The target is a cupin domain-containing protein from Thalassospira: MEKPTENHPDHGKPVVDVHDGVKLLDSGVNFVGEQVSYPPGKAKIKSMLATMAPGQKTGWHKHGVPTYGYILEGQITVDYGDAGKTTYHAGEGVLEAMDYWHEGVNDGDVPARVVVVFMGAEGAENVIYKPDAPSD

The starting antibody Fv, with its heavy (HC) and light (LC) chains each numbered sequentially: VH: EVQLVQSGAEVKKPGESLKISCKGSGYTFTDYYIGWVRQMPGKGLEWMGDIFPKNGNTYYSEKFKVQVTISADKSISTAYLQWSSLKASDTAMYYCARKTPRISGWLDYWGQGTLVTVSS VL: DIVMTQTPLSLSVTPGQPASISCRSSQSLVNFVGMNALHWYLQKPGQSPQLLIYEASKRFEGVPDRFSGSGSGTDFTLKISRVEAEDVGVYYCMQAFTVALTFGQGTKVEIK

Computed backbone of the complex, before any changes:
């Protein structure tokens, strides 16, 4: 809660409310209604800063571990197949699908930048990529 | 039957302008990037840049970004590479290639090449 | 720019024998979807380059199974289990981890 105390034209001590957090994610359930689960074993976290050029696609994939995405810049549209499609914009956090194939696309006009965090374990597969034919 | 067909060989003098073309067929042209690759005589392959025809966004190699312009006309499924003032050092084979929109970005189909010869 | 280094630069192979080409990148090519953005091309004499292997190990359609790719991160290998006369040409690796694509120097394969 922000609490400014006074207006002083010449004061050297501004009031700053450092309690203002913005909730990005507080859920075990993702967009498609899936409850995600941590894999067993020793934790092994991997994080990356990803850039997707306009028009780029991730390819159809799913995650063997709970995966968090935060959109720093631009937008990403995620197609979950029969479970629907939605667009995530800068400032939004995303809990990724584990048992649903999905594909991200930057259908915007500027690069999208995303912090990706794989909340995994030793031996778990962070990304399971759907086989495809490159000619299509 | 994806095909990329390039314009024919060119013989030019230094200082002249040039625009070469790459026409794609057998696929949805606006769904893929078109990249340009230079091969100087007896040398390897150098990526020059690519374009996403749907919105015209271009990405250039630092080496080439002030030397050439990449463009596309999606209404005729054609990408272009052009110089405003050719130099003898521009003598090379120029290929266009289709780049998948996948993050891994491979070049799957290539044009036949356009030989550009610049000599005084 | 990511530097791609191929070894050897030239290779002379007896027909029917295996051949192996190494490609090393100056940084890891594993992208955020877990794939190696490393691809192999063959340019036969007088021809355009053609895709052989994409994402380190996947054969492009129509490529014979005597070609295989392996490796991850910074070190990659293209193998030809039994070299044939039609395999003559220059082999290139290429990284696509960044927007700026980079080819290796090429490896010339000849029959001897």
């Amino acid at each position: 809660m922000e609490k400014p105390t006074e207006n002083h034209p010449d004061h050297g001590k501004p009031v700053v409310d450092v309690h203002d957090g913005v909730k990005l994610l507080d859920s075990g359930v993702n967009f498609v209604g899936e409850q995600v689960s941590y894999p067993p074993g020793k934790a092994k976290i991997k994080s990356m800063l990803a850039t997707m050029a306009p028009g780029q696609k991730t390819g159809w994939h799913k995650h063997g571990v709970p995966t968090y995405g935060y959109i720093l810049e631009g937008q990403i549209t995620v197609d979950y197949g029969d479970a629907g499609k939605t667009t995530y914009h800068a400032g939004e956090g995303v809990l990724e699908a584990m048992d649903y194939w999905h594909e991200g696309v930057n259908d915007g006009d500027v690069p999208a930048r995303v912090v990706v965090v794989f909340m995994g374990a030793e031996g778990a597969e962070n990304v399971i990529y759907k086989p495809d034919a490159p000619s299509d | 039957e994806v095909q990329l067909v390039q314009s024919g060989a060119e013989v030019k003098k230094p200082g002249e302008s040039l625009k070469i073309s790459c026409k794609g067929s057998g696929y949805t042209f606006t769904d893929y990037y078109i990249g340009w690759v230079r091969q100087m005589p007896g040398k390897g392959l150098e990526w020059m840049g690519d374009i996403f025809p749907k919105n015209g966004n271009t990405y250039y190699s630092e080496k080439f970004k002030v030397q050439v312009t990449i463009s596309a006309d999606k209404s005729i499924s054609t990408a272009y590479l052009q110089w405003s003032s050719l130099k003898a050092s521009d003598t090379a084979m120029y290929y266009c290639a289709r780049k998948t929109p996948r993050i891994s970005g491979w070049l799957d189909y290539w044009g036949q090449g356009t030989l550009v010869t610049v000599s005084s | 720019d990511i530097v791609m280094t191929q070894t050897p630069l030239s290779l002379s192979v007896t027909p029917g024998q295996p051949a192996s080409i190494s490609c090393r990148s100056s940084q890891s090519l594993v992208n955020f979807v877990g794939m190696n953005a490393l691809h192999w091309y063959l340019q036969k004499p007088g021809q355009s380059p053609q895709l052989l292997i994409y994402e380190a190990s996947k054969r492009f359609e129509g490529v014979p199974d005597r070609f295989s790719g392996s490796g991850s991160g910074t070190d990659f290998t293209l193998k030809i289990s039994r070299v044939e006369a039609e395999d003559v040409g220059v082999y290139y690796c290429m990284q696509a981890f960044t927007v700026a694509l980079t080819f290796g120097q090429g490896t010339k394969v000849e029959i001897k």

All structures and effects on binding described here are computed predictions, not measurements.

## HC Asn57Trp

HC Asn57, in CDR-H2, only grazes target Pro54 and Asp109, and this mutant swaps it for tryptophan. By the model's reckoning, the Asn57Trp variant is a much stronger binder than the starting design.

The indole lies against target Pro54 and Pro111, and nearby HC Asn55 gains a hydrogen bond to target Asp109. Proline rings stack well on aromatic faces, which probably outweighs the packing lost between HC Tyr33 and target Gln56 and between HC Pro101 and target Lys57. This mutant becomes the baseline, on which further swaps are made.

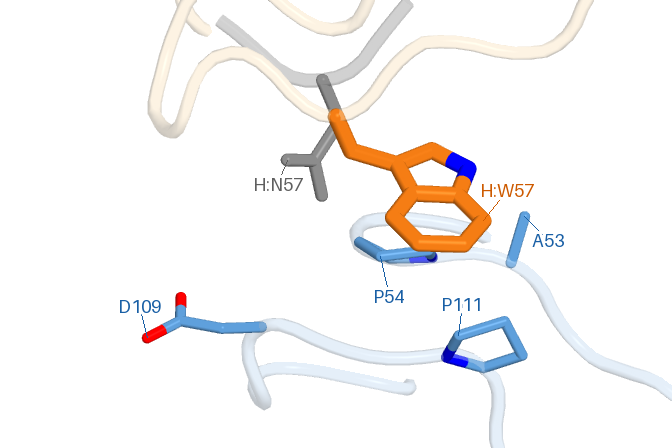
HC Asn57Trp, with the old side chain in gray, the new one in orange, and target Ala53, Pro54, Asp109 and Pro111 in blue. The close-ups each come from a single predicted structure, whose polar contacts are dashed; only those that persist from model to model count as bonds in the text.

## HC Pro101Tyr and Ile103His

In CDR-H3, HC Pro101 becomes tyrosine and HC Ile103 becomes histidine. Both original residues form main-chain hydrogen bonds with target Lys57, and the isoleucine nestles against target Met52, Gln56 and Thr58. If the binder takes on these swaps, its engagement with the target will likely be severely impaired.

Neither new residue can be placed reliably. A bulky ring at 101 or a more polar side chain at 103 might disturb the backbone pairing, but their effects cannot be separated. The baseline stays.

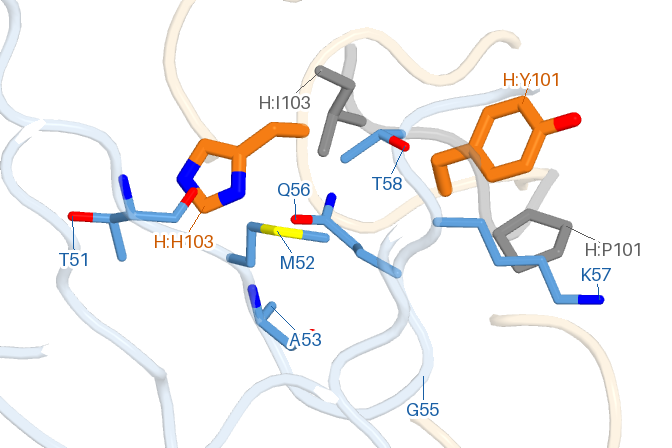
HC Pro101Tyr and Ile103His, overlaid on the baseline pose near target Met52, Gln56, Lys57 and Thr58.

## HC Pro101Trp and Arg102Phe

HC Pro101, paired with the backbone of target Lys57, now becomes tryptophan. HC Arg102, which touches and hydrogen-bonds to target Tyr129, becomes phenylalanine. The modeled complex suggests that these swaps greatly loosen binding relative to the baseline.

The pose is too uncertain to read contacts from. Adjacent aromatic rings may crowd a loop that runs close to the target's backbone, though neither swap can be blamed alone. Both are dropped.

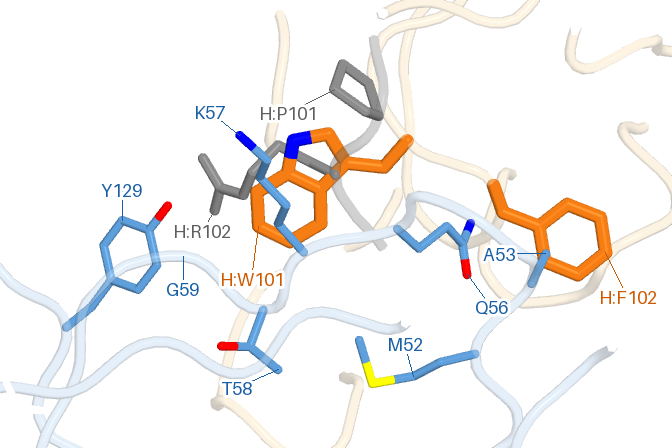
HC Pro101Trp and Arg102Phe, overlaid on the baseline pose near target Gln56, Lys57, Gly59 and Tyr129.

## HC Phe52Val

HC Phe52 in CDR-H2 covers target Pro54 and Gly55, and here it is replaced by valine. The Phe52Val swap is predicted to leave the antibody far less able to bind the target.

No dependable placement emerges for the valine. A proline-glycine stretch offers a shallow surface suited to a flat ring, and a short, branched side chain probably cannot reach across it. The baseline keeps phenylalanine.

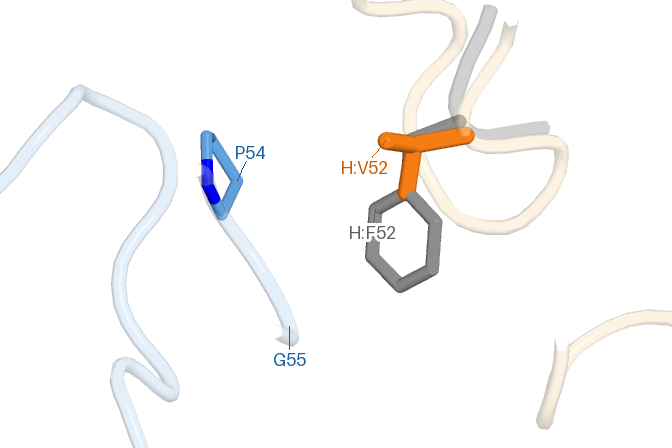
HC Phe52Val beside target Pro54 and Gly55.

## LC Gly34Glu

LC Gly34, in CDR-L1, makes no consistent contact with the target, and this mutant puts glutamate there. By the model's reckoning, the Gly34Glu variant binds more strongly than the baseline.

The glutamate forms a salt bridge with target Lys46 and rests against target Asn126 and Val127. Next to it, LC Val33 gains a backbone hydrogen bond to target Tyr129. The benefit likely comes from matching a positive charge at a previously unused position. The swap joins HC Asn57Trp in the baseline.

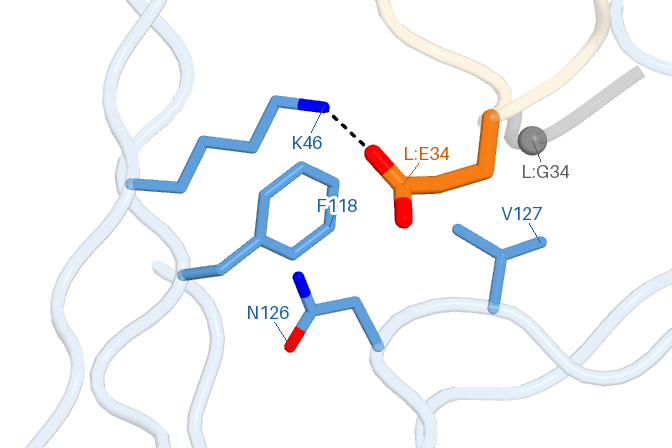
LC Gly34Glu with target Lys46, Phe118, Asn126 and Val127.

## HC Pro101Glu

HC Pro101, with its main-chain hydrogen bond to target Lys57, is changed on its own to glutamate. If the binder takes on Pro101Glu, its engagement with the target is expected to be greatly reduced.

The model cannot settle on a pose, so contacts offer no explanation. One possibility is that the carboxylate loses water in this close approach without finding a partner, since a nearby lysine does not guarantee a salt bridge. The swap is not kept.

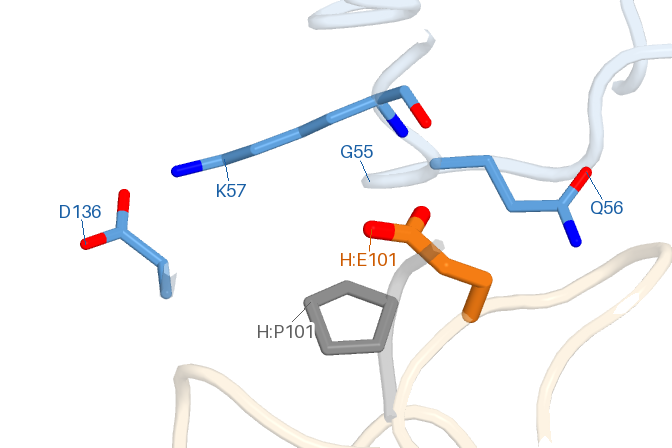
HC Pro101Glu, overlaid on the baseline pose near target Gly55, Gln56, Lys57 and Asp136.

## LC Phe32Tyr

LC Phe32 in CDR-L1 sits on target Met48, Ala50, Met52 and Thr58. Swapping it for tyrosine adds a hydroxyl. The modeled complex suggests that Phe32Tyr loosens binding compared with the baseline.

The ring keeps the methionines and the alanine but leaves target Thr58, which HC Arg102 now touches. HC Trp57 also loses its packing with target Ala53, as does HC Ile103 with target Lys57. This largely nonpolar patch probably offers the hydroxyl little in return for shedding water. Phenylalanine stays.

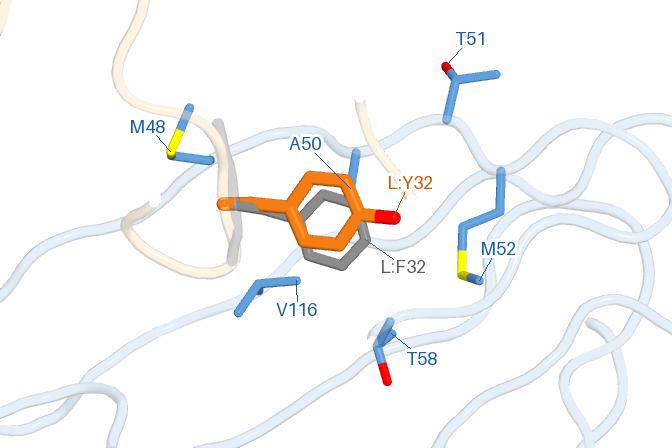
LC Phe32Tyr among target Met48, Ala50, Met52, Thr58 and Val116.

## HC Phe52Pro and LC Phe97Trp

HC Phe52, lying over target Pro54 and Gly55, becomes proline. LC Phe97 in CDR-L3, which contacts target Met48, becomes tryptophan. Together the swaps are predicted to leave the antibody much less able to bind.

LC Trp97 still meets target Met48, but HC Pro52 only brushes target Pro54. HC Asn55 loses a hydrogen bond to target Asp109, and HC Trp57 trades target Ala53 for Val110, while HC Tyr59 picks up that alanine. Losing the ring at HC position 52 is the likelier cause, given the valine mutant, although the LC swap may contribute. Neither is carried forward.

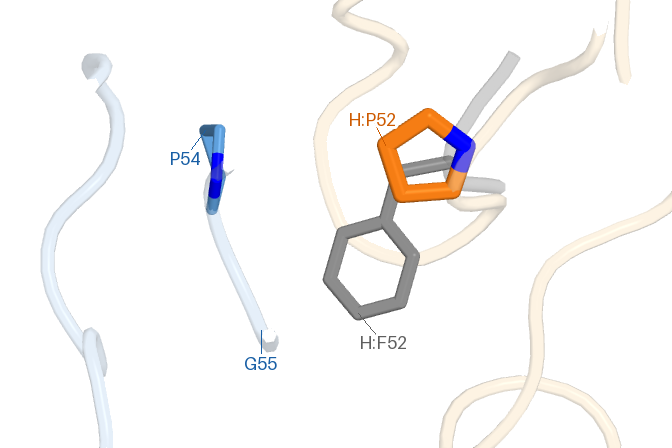
HC Phe52Pro next to target Pro54 and Gly55.

## LC Asn31Tyr

LC Asn31 in CDR-L1, in marginal contact with target Met48, is swapped for tyrosine. By the model's reckoning, the Asn31Tyr variant is a far weaker binder than the baseline.

The tyrosine presses on target Met48 and hydrogen-bonds to the backbone of target Thr51. However, LC Phe32 loses its contact with target Met52, and LC Val33 its contact with target Thr58. The larger residue seems to gain its own contacts at the expense of more valuable neighboring ones. The baseline is unchanged.

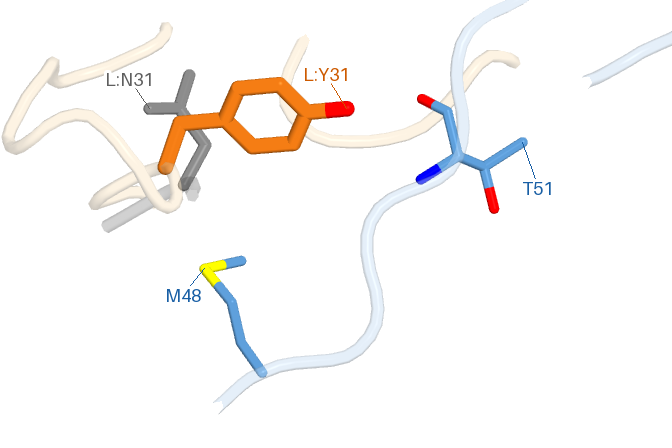
LC Asn31Tyr with target Met48 and Thr51.

## HC Phe52Tyr and Trp57Tyr

Tyrosine replaces both HC Phe52, on target Pro54 and Gly55, and HC Trp57, on target Ala53, Pro54 and Pro111. If the binder takes on both swaps, its engagement with the target is expected to be roughly preserved.

HC Tyr52 covers the same residues as before, and HC Tyr57 retains the prolines while giving up the alanine. An aromatic face appears to matter more here than the particular ring. With no clear gain, the baseline keeps HC Phe52 and Trp57.

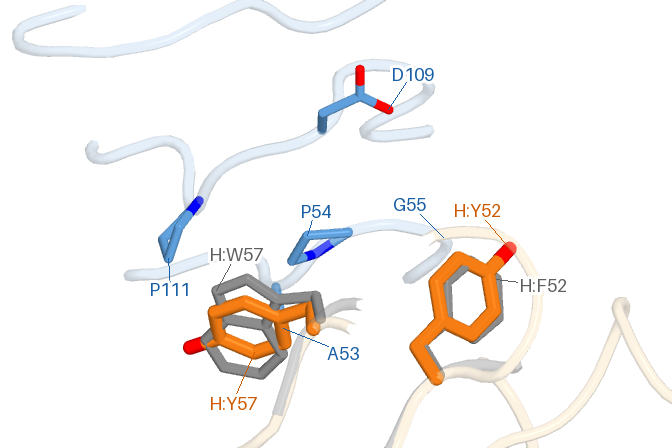
HC Phe52Tyr and Trp57Tyr with target Ala53, Pro54, Gly55, Asp109 and Pro111.

## LC Val30Ala

LC Val30 in CDR-L1 skims target Lys46 and Met48, and this mutant trims it to alanine. The modeled complex suggests that Val30Ala makes essentially no difference to binding.

The alanine keeps only a faint contact with target Met48, so the valine's extra carbons probably contribute little. The baseline retains valine.

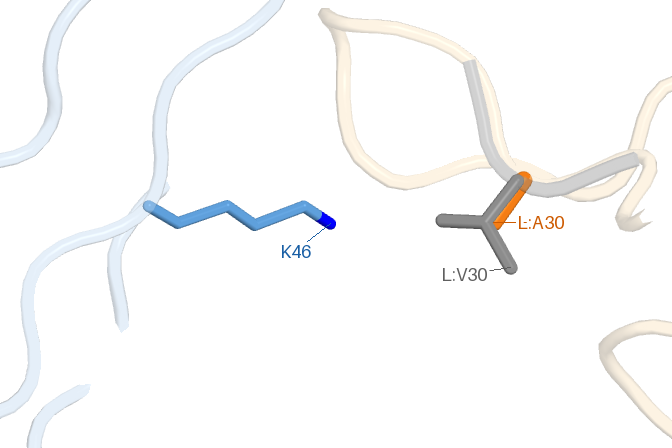
LC Val30Ala near target Lys46.

## HC Arg102Ser and LC Val99Leu

HC Arg102, which in the current baseline makes a backbone hydrogen bond to target Gln56, becomes serine. LC Val99 in CDR-L3, with no stable target contact, becomes leucine. The pair is predicted to leave the antibody better able to bind the target.

HC Ser102 lightly touches target Gln56 and Lys57, and LC Leu99 just reaches target Thr51, Ala53 and Gln56. Such faint contacts do not explain the gain, and neither swap can be credited alone. Both enter the baseline.

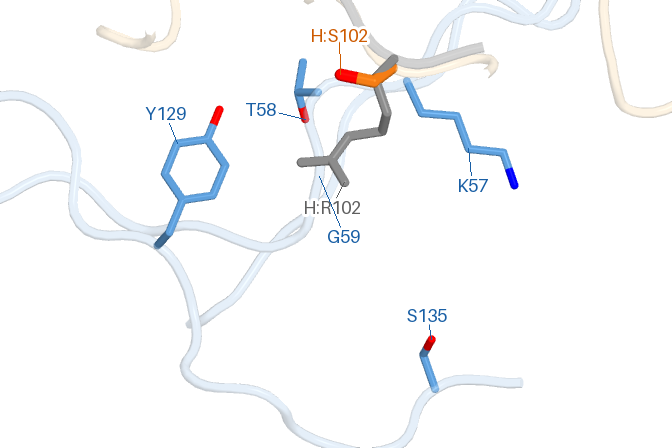
HC Arg102Ser with target Lys57, Thr58, Gly59, Tyr129 and Ser135.

## HC Pro101Thr

HC Pro101, still bonded through its main chain to target Lys57, is swapped for threonine. By the model's reckoning, the Pro101Thr variant is about as good a binder as the baseline.

Threonine preserves that bond and adds contact with target Gly55. HC Ser102 gains a backbone hydrogen bond to target Gln56, while LC Glu34 loses its packing against target Asn126. A small, uncharged residue seems sufficient here, at least beside HC Ser102. Proline remains in the baseline.

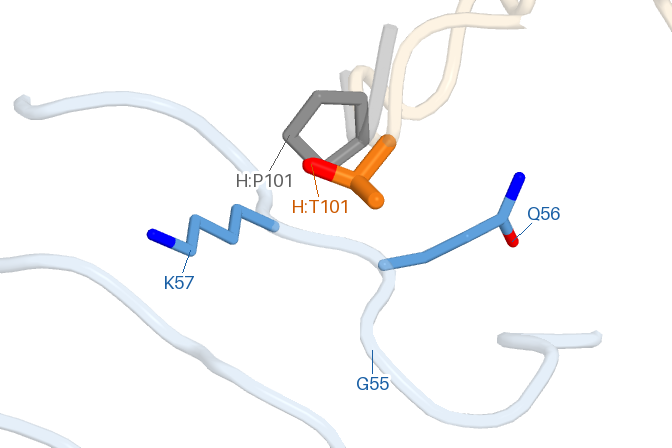
HC Pro101Thr beside target Gly55, Gln56 and Lys57.

## HC Asn55Ser

HC Asn55 in CDR-H2 hydrogen-bonds to the backbone and side chain of target Asp109, and here it is shortened to serine. If the binder takes on Asn55Ser, its predicted engagement with the target stays about the same.

Serine touches target Asp109 without those bonds. They may be worth little overall because water can take their place. The baseline keeps asparagine.

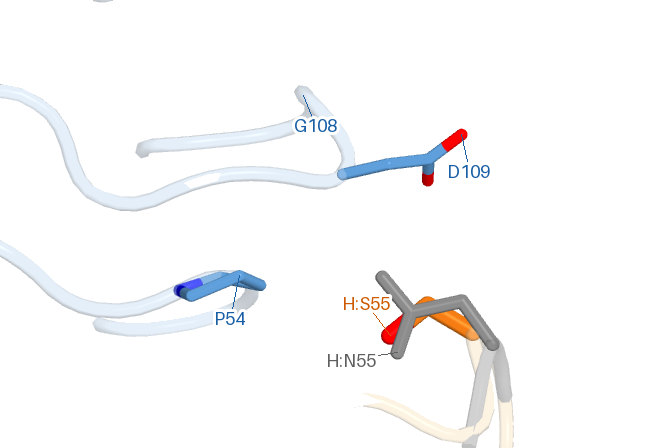
HC Asn55Ser with target Pro54, Gly108 and Asp109.

## What the predictions favor

The top-ranked design carries HC Asn57Trp and Arg102Ser with LC Gly34Glu and Val99Leu, and is predicted to bind far better than the starting Fv.

Its sequence: VH: EVQLVQSGAEVKKPGESLKISCKGSGYTFTDYYIGWVRQMPGKGLEWMGDIFPKNGWTYYSEKFKVQVTISADKSISTAYLQWSSLKASDTAMYYCARKTPSISGWLDYWGQGTLVTVSS VL: DIVMTQTPLSLSVTPGQPASISCRSSQSLVNFVEMNALHWYLQKPGQSPQLLIYEASKRFEGVPDRFSGSGSGTDFTLKISRVEAEDVGVYYCMQAFTLALTFGQGTKVEIK

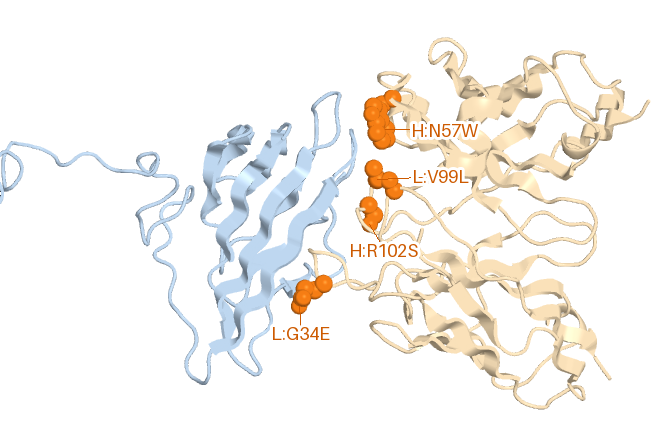
The whole final complex, with the target in pale blue, the binder in pale orange, and side chains that differ from the start as orange spheres.

On the heavy chain, the predictions favor aromatic rings at positions 52 and 57 to cover target Pro54, Gly55 and Pro111, with tyrosines an acceptable alternative. HC Tyr33 adds a hydrogen bond to the backbone of target Pro54. HC positions 101 and 103 pair with the backbone of target Lys57. Proline or threonine suits the former, while isoleucine at the latter lies against target Met52 and Gln56.

On the light chain, they favor a nonpolar ring at position 32 for target Met48, Ala50, Met52 and Val116, and glutamate at 34 opposite target Lys46. LC Val33 and Met35 cover target Tyr129, and LC Phe97 meets target Met48. HC Ser102 and LC Leu99 are favored as a pair, while LC position 30 and HC position 55 tolerate smaller residues.

The predictions argue against removing the ring at HC position 52, placing glutamate at HC position 101, or introducing pairs of aromatic residues into HC positions 101 to 103. They also disfavor tyrosine at LC position 31 or 32, where it appears to unsettle the packing around the target's methionines.